Biochemist: A histidine sits on a loop between helices at this site, on a four helix bundle protein from Spirosoma. Our binder is a nanobody, numbered sequentially rather than by an antibody scheme.

The target: MEAHNFRELNVWQLARGLVKDIYGLTARFSASERFGLTSQLRRATVSVPSNIAEGSGRSDKDFVRFLAISLSSAYEVETQLILACDLQFVHQAEVEKLIANVQEIQRMIYGLQRKLTRGFLHSLWLPLPILSRTFGRYGIFLLTSFFFPPN

The starting nanobody: QVQLQESGGGLVQAGGSLRLSCATSTHSFSVDLRAWFRQAPGKEREFVAVLSWSSGSADYANSVKNRFTISRDNAKNTVYLQMNSLKPEDTAVYYCAANPRYRGGTWTSDADNWGQGTQVTVSS

The predicted pose of the binder on its target:
Amino acid sequence: MEAHNFRELNVWQLARGLVKDIYGLTARFSASERFGLTSQLRRATVSVPSNIAEGSGRSDKDFVRFLAISLSSAYEVETQLILACDLQFVHQAEVEKLIANVQEIQRMIYGLQRKLTRGFLHSLWLPLPILSRTFGRYGIFLLTSFFFPPN
Amino acid sequence: QVQLQESGGGLVQAGGSLRLSCATSTHSFSVDLRAWFRQAPGKEREFVAVLSWSSGSADYANSVKNRFTISRDNAKNTVYLQMNSLKPEDTAVYYCAANPRYRGGTWTSDADNWGQGTQVTVSS
């Protein structure tokens, strides 16, 4: 029997590590930020691996949609880390590795979406309609084209 | 629990140099920030320098910038404070700290753990 698919994904493993790192970072925020940036950053960070895992149990088309939610959350994390520096809740030295890791996760999510979209389109190939050319002897007129041509 | 042990303090004449060492008992990412603070008699403990273990980035108090350098030795899990051009004002007990907090643009003395301290005395 196959193992859980999402647990074998490198992006999910990196996102796990990010959650641990963000909880460690935000534990050093002042108590006055408990309901502010601490809460928002933790929520956004947990959403990253959570949506990867949820999407992995669905069709490839649905997985791409859950990966889009995960990617949006990863952008939110990066933004909130920058805001934490701007507000002087953290020093740049604390977050520059975290930001690099978040950016790698963003790239990996995007890459996985592209791979699944190409695989989905190939597995659902549909015949193109063919019309006889009524002007002249021979010709093929394509009535439809797909938004995502095979490449 | 992280255990921190400072060494290398002593007596030195003004203009001299010392290198402090802080050995830590852990290799985990849970102790990413390693810092030096100092406390002169009758004064509050003040920030000197900090290093992020994962990134290698450092920050310094303005009073020691360009004179002190924080560095690390990964194999020994040890952080160093190279103190050059020492002044009598640098006389203090120097403490190693794990994971200090950055609040309001300053590194505070709110940290996860502290070493015992090592005395640095700079004579005129």
């Amino acid at each position: 029997m196959e193992a859980h698919n999402f647990r074998e994904l490198n992006v999910w493993q990196l996102a796990r590590g990010l959650v641990k790192d963000i909880y460690g970072l935000t534990a050093r925020f002042s108590a006055s930020e408990r309901f502010g940036l601490t809460s928002q950053l933790r929520r956004a960070t947990v959403s990253v691996p959570s949506n990867i895992a949820e999407g992995s149990g669905r069709s490839d088309k649905d997985f791409v949609r859950f990966l889009a939610i995960s990617l949006s959350s990863a952008y939110e994390v990066e933004t909130q880390l920058i805001l934490a520096c701007d507000l002087q809740f953290v020093h740049q030295a604390e977050v520059e590795k975290l930001i690099a890791n978040v950016q790698e996760i963003q790239r990996m999510i995007y890459g996985l979406q592209r791979k699944l979209t190409r695989g989905f389109l190939h597995s659902l190939w549909l015949p193109l309609p063919i019309l006889s050319r009524t002007f002249g002897r021979y010709g093929i007129f394509l009535l439809t084209s797909f938004f995502f041509p095979p490449n | 629990q992280v255990q921190l042990q400072e060494s290398g303090g002593g007596l030195v004449q003004a203009g001299g140099s010392l290198r402090l060492s802080c050995a830590t008992s852990t290799h985990s990412f849970s102790v990413d920030l390693r810092a030096w603070f100092r406390q002169a008699p009758g004064k509050e403990r003040e920030f000197v320098a900090v290093l992020s273990w994962s990134s290698g980035s450092a920050d310094y108090a303005n009073s020691v910038k360009n004179r002190f350098t924080i560095s690390r030795d990964n194999a020994k899990n040890t952080v160093y404070l190279q103190m050059n051009s020492l002044k009598p004002e640098d006389t203090a007990v120097y403490y190693c700290a794990a994971n200090p907090r950055y609040r309001g643009g300053t590194w505070t003395s709110d940290a996860d753990n502290w070493g015992q301290g090592t005395q640095v005395t700079v004579s005129s």

Structural biologist: Every structure and outcome here is a model's prediction, with no binding measured.

Biochemist: The first trial is F29N+L33V in CDR1. Binder F29 has no steady contact, and L33 rests against target E94. Would predicted binding get stronger?

Structural biologist: Yes, it would. N29 has no steady contact either, and V33 still meets E94, so the contacts don't explain the gain. Both edits enter the working design.

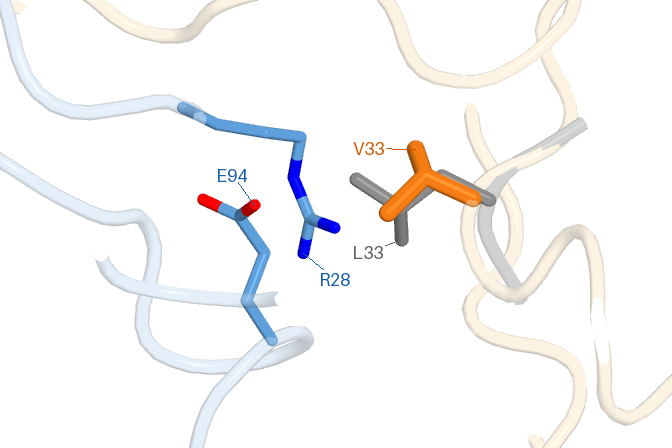
L33V beside target R28 and E94, with the old side chain gray, the new one orange and target residues blue. Only one of the repeated predictions is pictured each time, with dashes for its possible hydrogen bonds; the text follows the consensus of the predictions, so the two can differ.

Biochemist: Next is G105L+W107R in CDR3. G105 grazes target Q88, and W107 lies against target H91 and E94. Is binding preserved?

Structural biologist: No, predicted binding falls sharply, and the model can't place the binder reliably. Losing the broad ring or crowding the glycine's position could each be responsible.

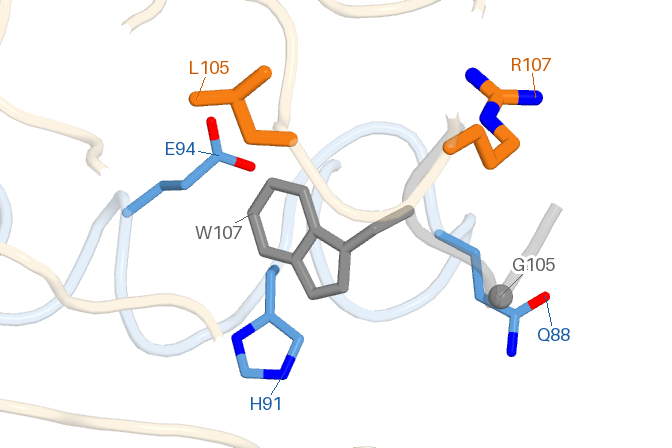
G105L+W107R laid onto the earlier pose, with target Q88, H91 and E94.

Biochemist: CDR3's R103 hydrogen-bonds to the target's R28 backbone and touches its S30. Would R103K make the binder better?

Structural biologist: Probably not; it looks worse, with an uncertain pose. Lysine keeps the charge, so arginine's reach and flat hydrogen-bonding tip may be what counts.

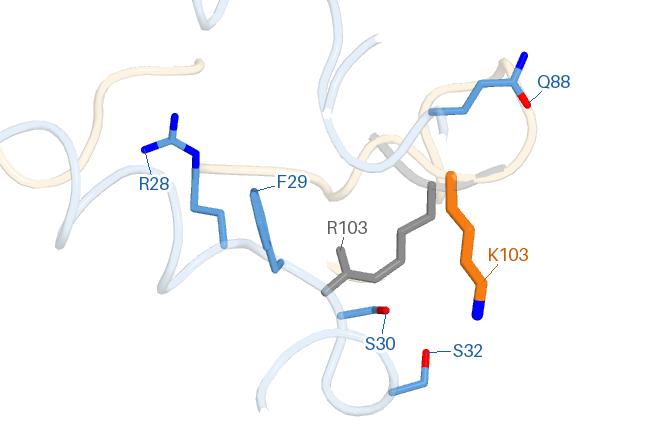
R103K near target R28, F29, S30, S32 and Q88.

Biochemist: S57 in CDR2 touches target A93 and hydrogen-bonds to E96, while CDR3's R101 leans on target R28. With S57G+R101K, would binding strengthen?

Structural biologist: No, it's predicted to weaken greatly, leaving no trustworthy pose. Glycine lacks the hydroxyl that meets E96, but I can't separate the two edits.

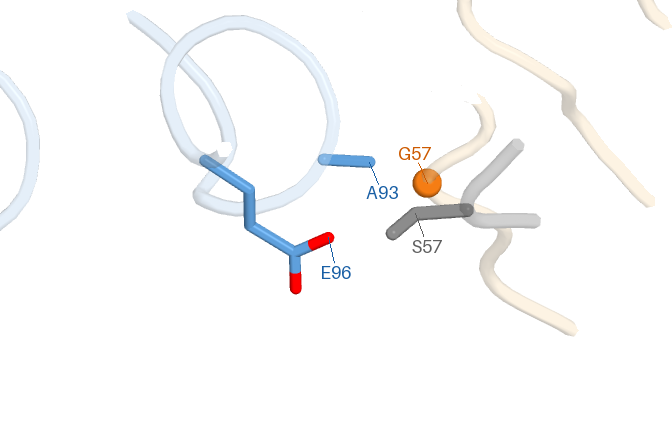
S57G with target A93 and E96.

Biochemist: In CDR2, S55 hydrogen-bonds to the target's A93 backbone, and D59 touches and hydrogen-bonds to its H91. Does binding survive S55D+D59P?

Structural biologist: No, the model has it much reduced and settles on no pose. Aspartate may be repelled by target E96, and proline could distort the binder's strand.

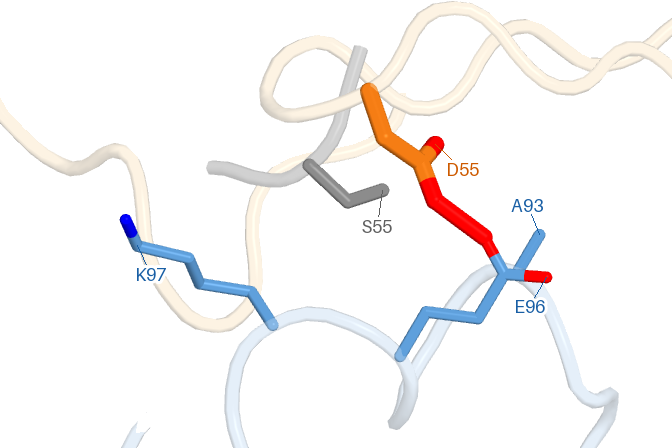
S55D near target A93, E96 and K97.

Biochemist: V33L+R103D restores the leucine by target E94 and reverses the charge beside target R28 and S30. Would that improve the binder?

Structural biologist: Probably not; it looks worse. L33 still meets E94, but D103 loses arginine's contacts and only brushes target Q88. Aspartate is probably too short, though the reversion may contribute.

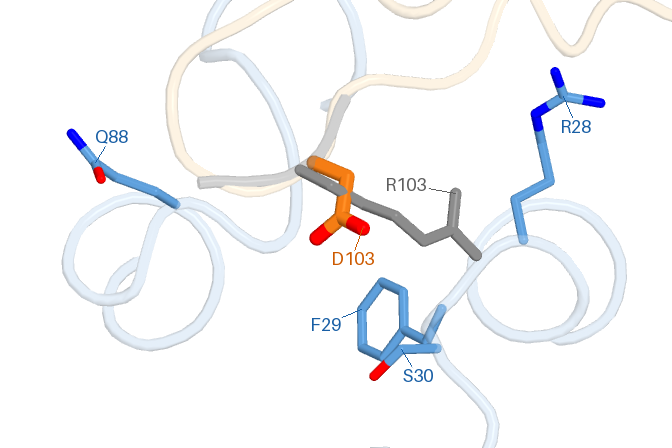
R103D with target R28, F29, S30 and Q88.

Biochemist: With W107L alone, replacing the ring against target H91 and E94, would binding get stronger?

Structural biologist: No, it would be far weaker in the model, with no dependable placement. Leucine is hydrophobic too, which suggests this spot needs tryptophan's large, flat surface.

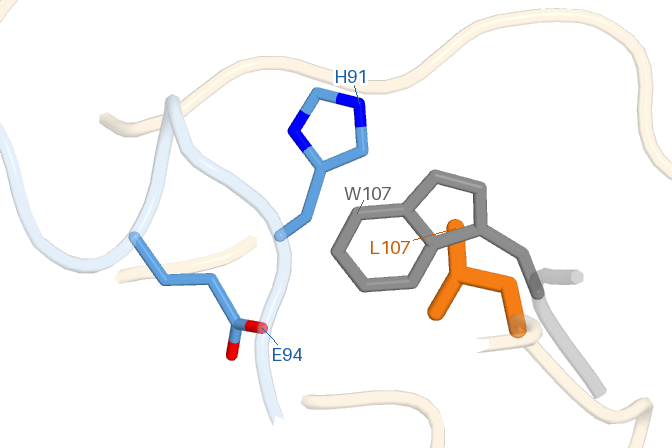
W107L laid onto the earlier pose, with target H91 and E94.

Biochemist: CDR2's S54 touches target K97, and R101 touches target R28. Is binding preserved with S54K+R101S?

Structural biologist: No, it's predicted to drop. K54 reaches target K97 and A100, and S101 hydrogen-bonds to R28, but the pose shifts. CDR1 gains contacts while binder S52, S55 and S57 lose theirs with target A93, perhaps a poor exchange.

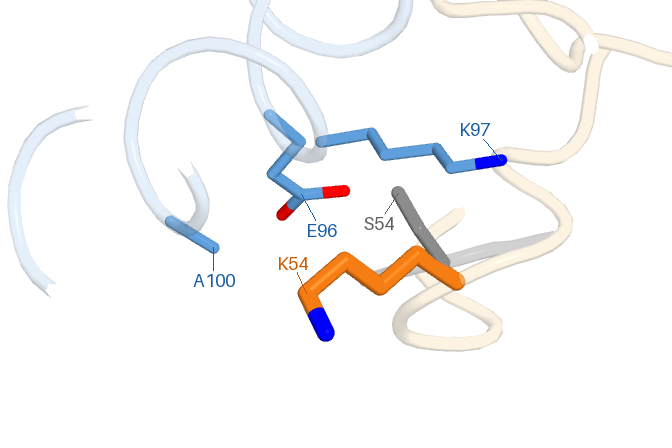
S54K with target E96, K97 and A100, the old binder laid onto the new pose.

Biochemist: Would D59W+S109D help? D59 has its hydrogen bond to target H91, and CDR3's S109 has no steady partner.

Structural biologist: Probably, yes. W59 spreads over target H91, Q92, A93 and E96, while D109 makes no steady contact. CDR1 gains contacts with K97 and A93, as binder S52 and S55 lose hydrogen bonds to A93. The ring's wider coverage is the likely cause, though it isn't isolated. Both edits join the working design.

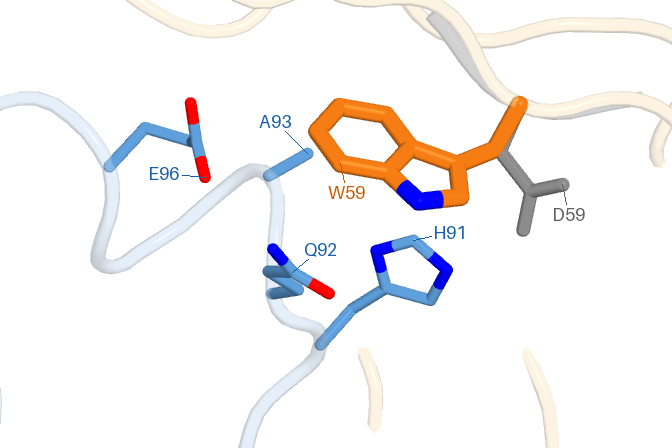
D59W with target H91, Q92, A93 and E96, the old binder laid onto the new pose.

Biochemist: CDR3's Y102 nestles against target Q88, V90 and H91. Would Y102H strengthen binding?

Structural biologist: No, predicted binding weakens greatly, and the pose is unresolved. A smaller, more polar ring probably covers that loop poorly.

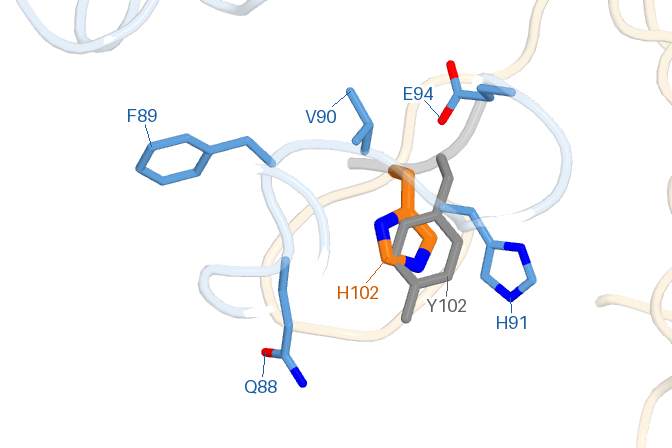
Y102H near target Q88, F89, V90, H91 and E94.

Biochemist: S55T+Y102G changes that same tyrosine, plus a serine now hydrogen-bonded to target E96. Does binding hold?

Structural biologist: No, it's computed to fall steeply, again without a reliable pose. Threonine keeps a hydroxyl, so I suspect the missing ring, without being able to clear S55T.

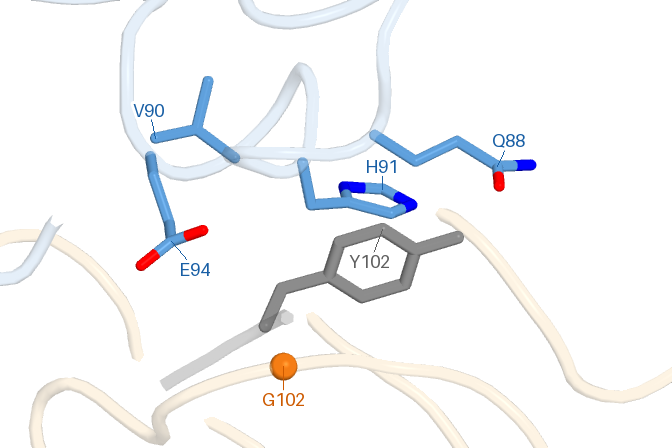
Y102G laid onto the earlier pose, with target Q88, V90, H91 and E94.

Biochemist: V31 in CDR1 has no steady contact. Would V31S make a better binder?

Structural biologist: Probably, yes, and by a large margin. S31 touches target L25 and L98 and hydrogen-bonds to R28 through both backbone and side chain. Binder N29 and S30 engage target D21, although some contacts with K97 and A93 go. A small polar residue seems to let the loop settle against the helices. The working design takes this edit.

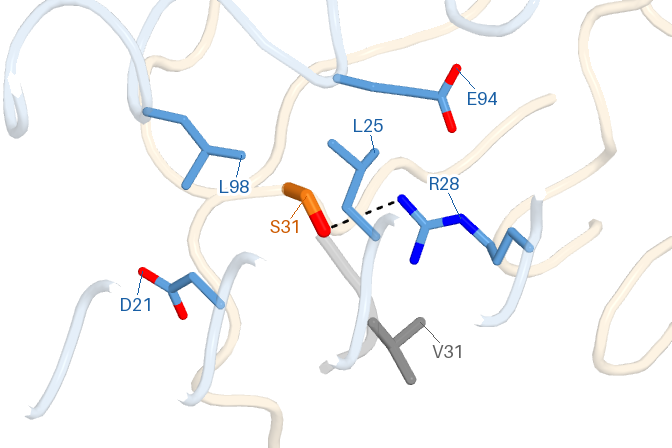
V31S with target D21, L25, R28, E94 and L98, the old binder laid onto the new pose.

Biochemist: Would Y102R, replacing the ring on target Q88, V90 and H91, tighten binding?

Structural biologist: No, the prediction is much weaker. R102 keeps V90 and H91 but loses Q88. Like histidine and glycine, it presumably can't reproduce tyrosine's fit.

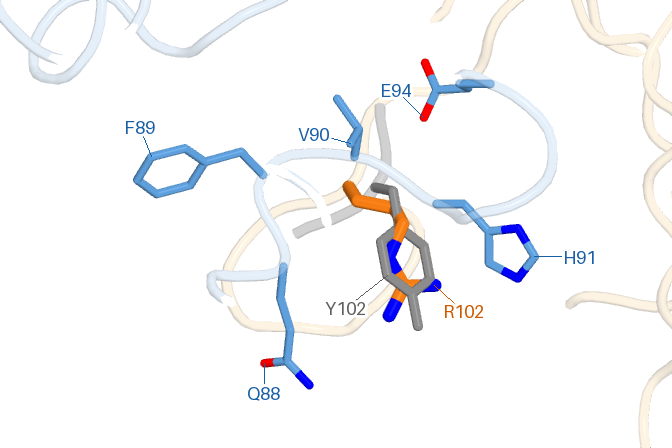
Y102R near target Q88, F89, V90, H91 and E94.

Biochemist: In CDR3, N99 touches target R28, and G104 skims target Q88. Is binding preserved with N99E+G104K?

Structural biologist: No, it's greatly reduced in the model. E99 forms a salt bridge with R28, and K104 a backbone hydrogen bond with Q88, yet binder N29 and S30 let go of target D21. That loss may outweigh the attractive new bonds.

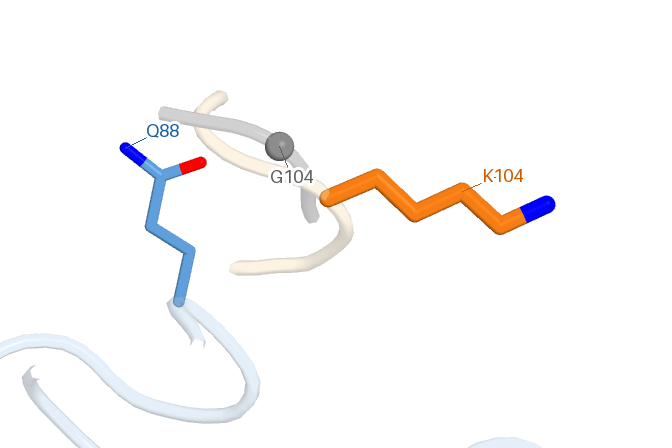
G104K beside target Q88.

Biochemist: CDR1's S28 hydrogen-bonds to target K20. Would S28N be an improvement?

Structural biologist: Probably not; it looks unchanged. N28 only grazes target K20 and D21, so that hydrogen bond seems dispensable. The working design keeps serine.

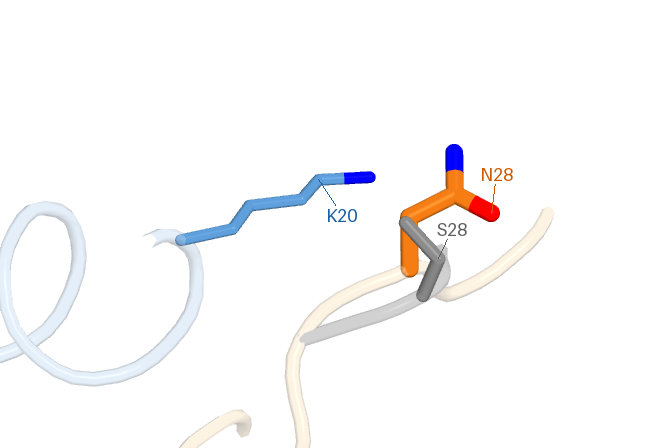
S28N beside target K20.

Biochemist: Binder S30 hydrogen-bonds to target D21 through backbone and side chain, and touches K97. Would S30L strengthen binding?

Structural biologist: No, predicted binding stays about the same. L30 retains the backbone bond and lies against target D21, L98 and N101, while binder S31 loses L98. New packing may offset the lost hydroxyl. Serine stays.

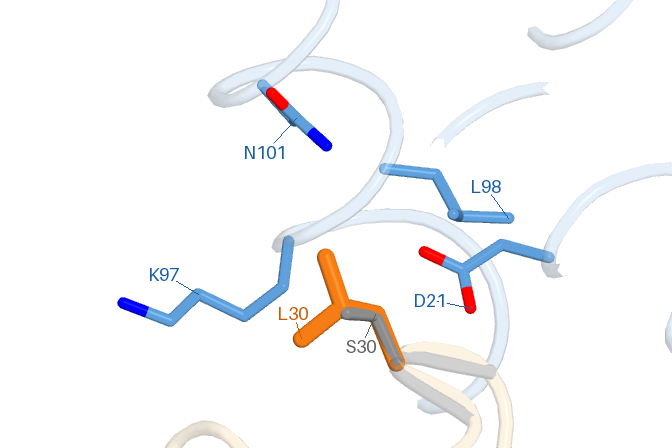
S30L with target D21, K97, L98 and N101.

Biochemist: Which design is best overall?

Structural biologist: The one carrying F29N+V31S+L33V+D59W+S109D. It's predicted to bind far better than the start, with a confidently modelled interface.

Its sequence: QVQLQESGGGLVQAGGSLRLSCATSTHSNSSDVRAWFRQAPGKEREFVAVLSWSSGSAWYANSVKNRFTISRDNAKNTVYLQMNSLKPEDTAVYYCAANPRYRGGTWTDDADNWGQGTQVTVSS

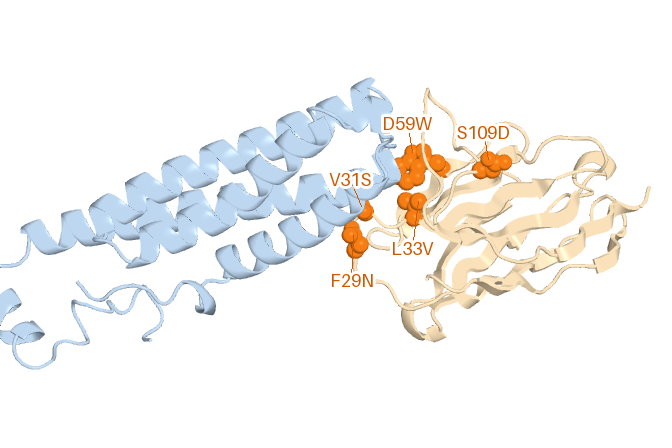
The final complex, with the target pale blue, the binder pale orange and side chains differing from the start as orange spheres.

Biochemist: So what does this target want from a binder?

Structural biologist: The predictions favor large aromatics around target H91: binder Y102, W107 and probably W59. They favor arginine at binder 103, reaching the target's R28 backbone, and serine at 31, with CDR1 lying against target D21, L25 and R28. CDR2's serines supply hydrogen bonds to target A93 and E96, though their edits always come paired with others. Binder positions 28 and 30 tolerate the replacements tried.

They disfavor replacing Y102 or W107, even with another ring or hydrophobe, and treating lysine as a stand-in for R103. They also argue against accepting a new salt bridge or hydrogen bond when established contacts with target D21 or A93 are lost and little packing is gained.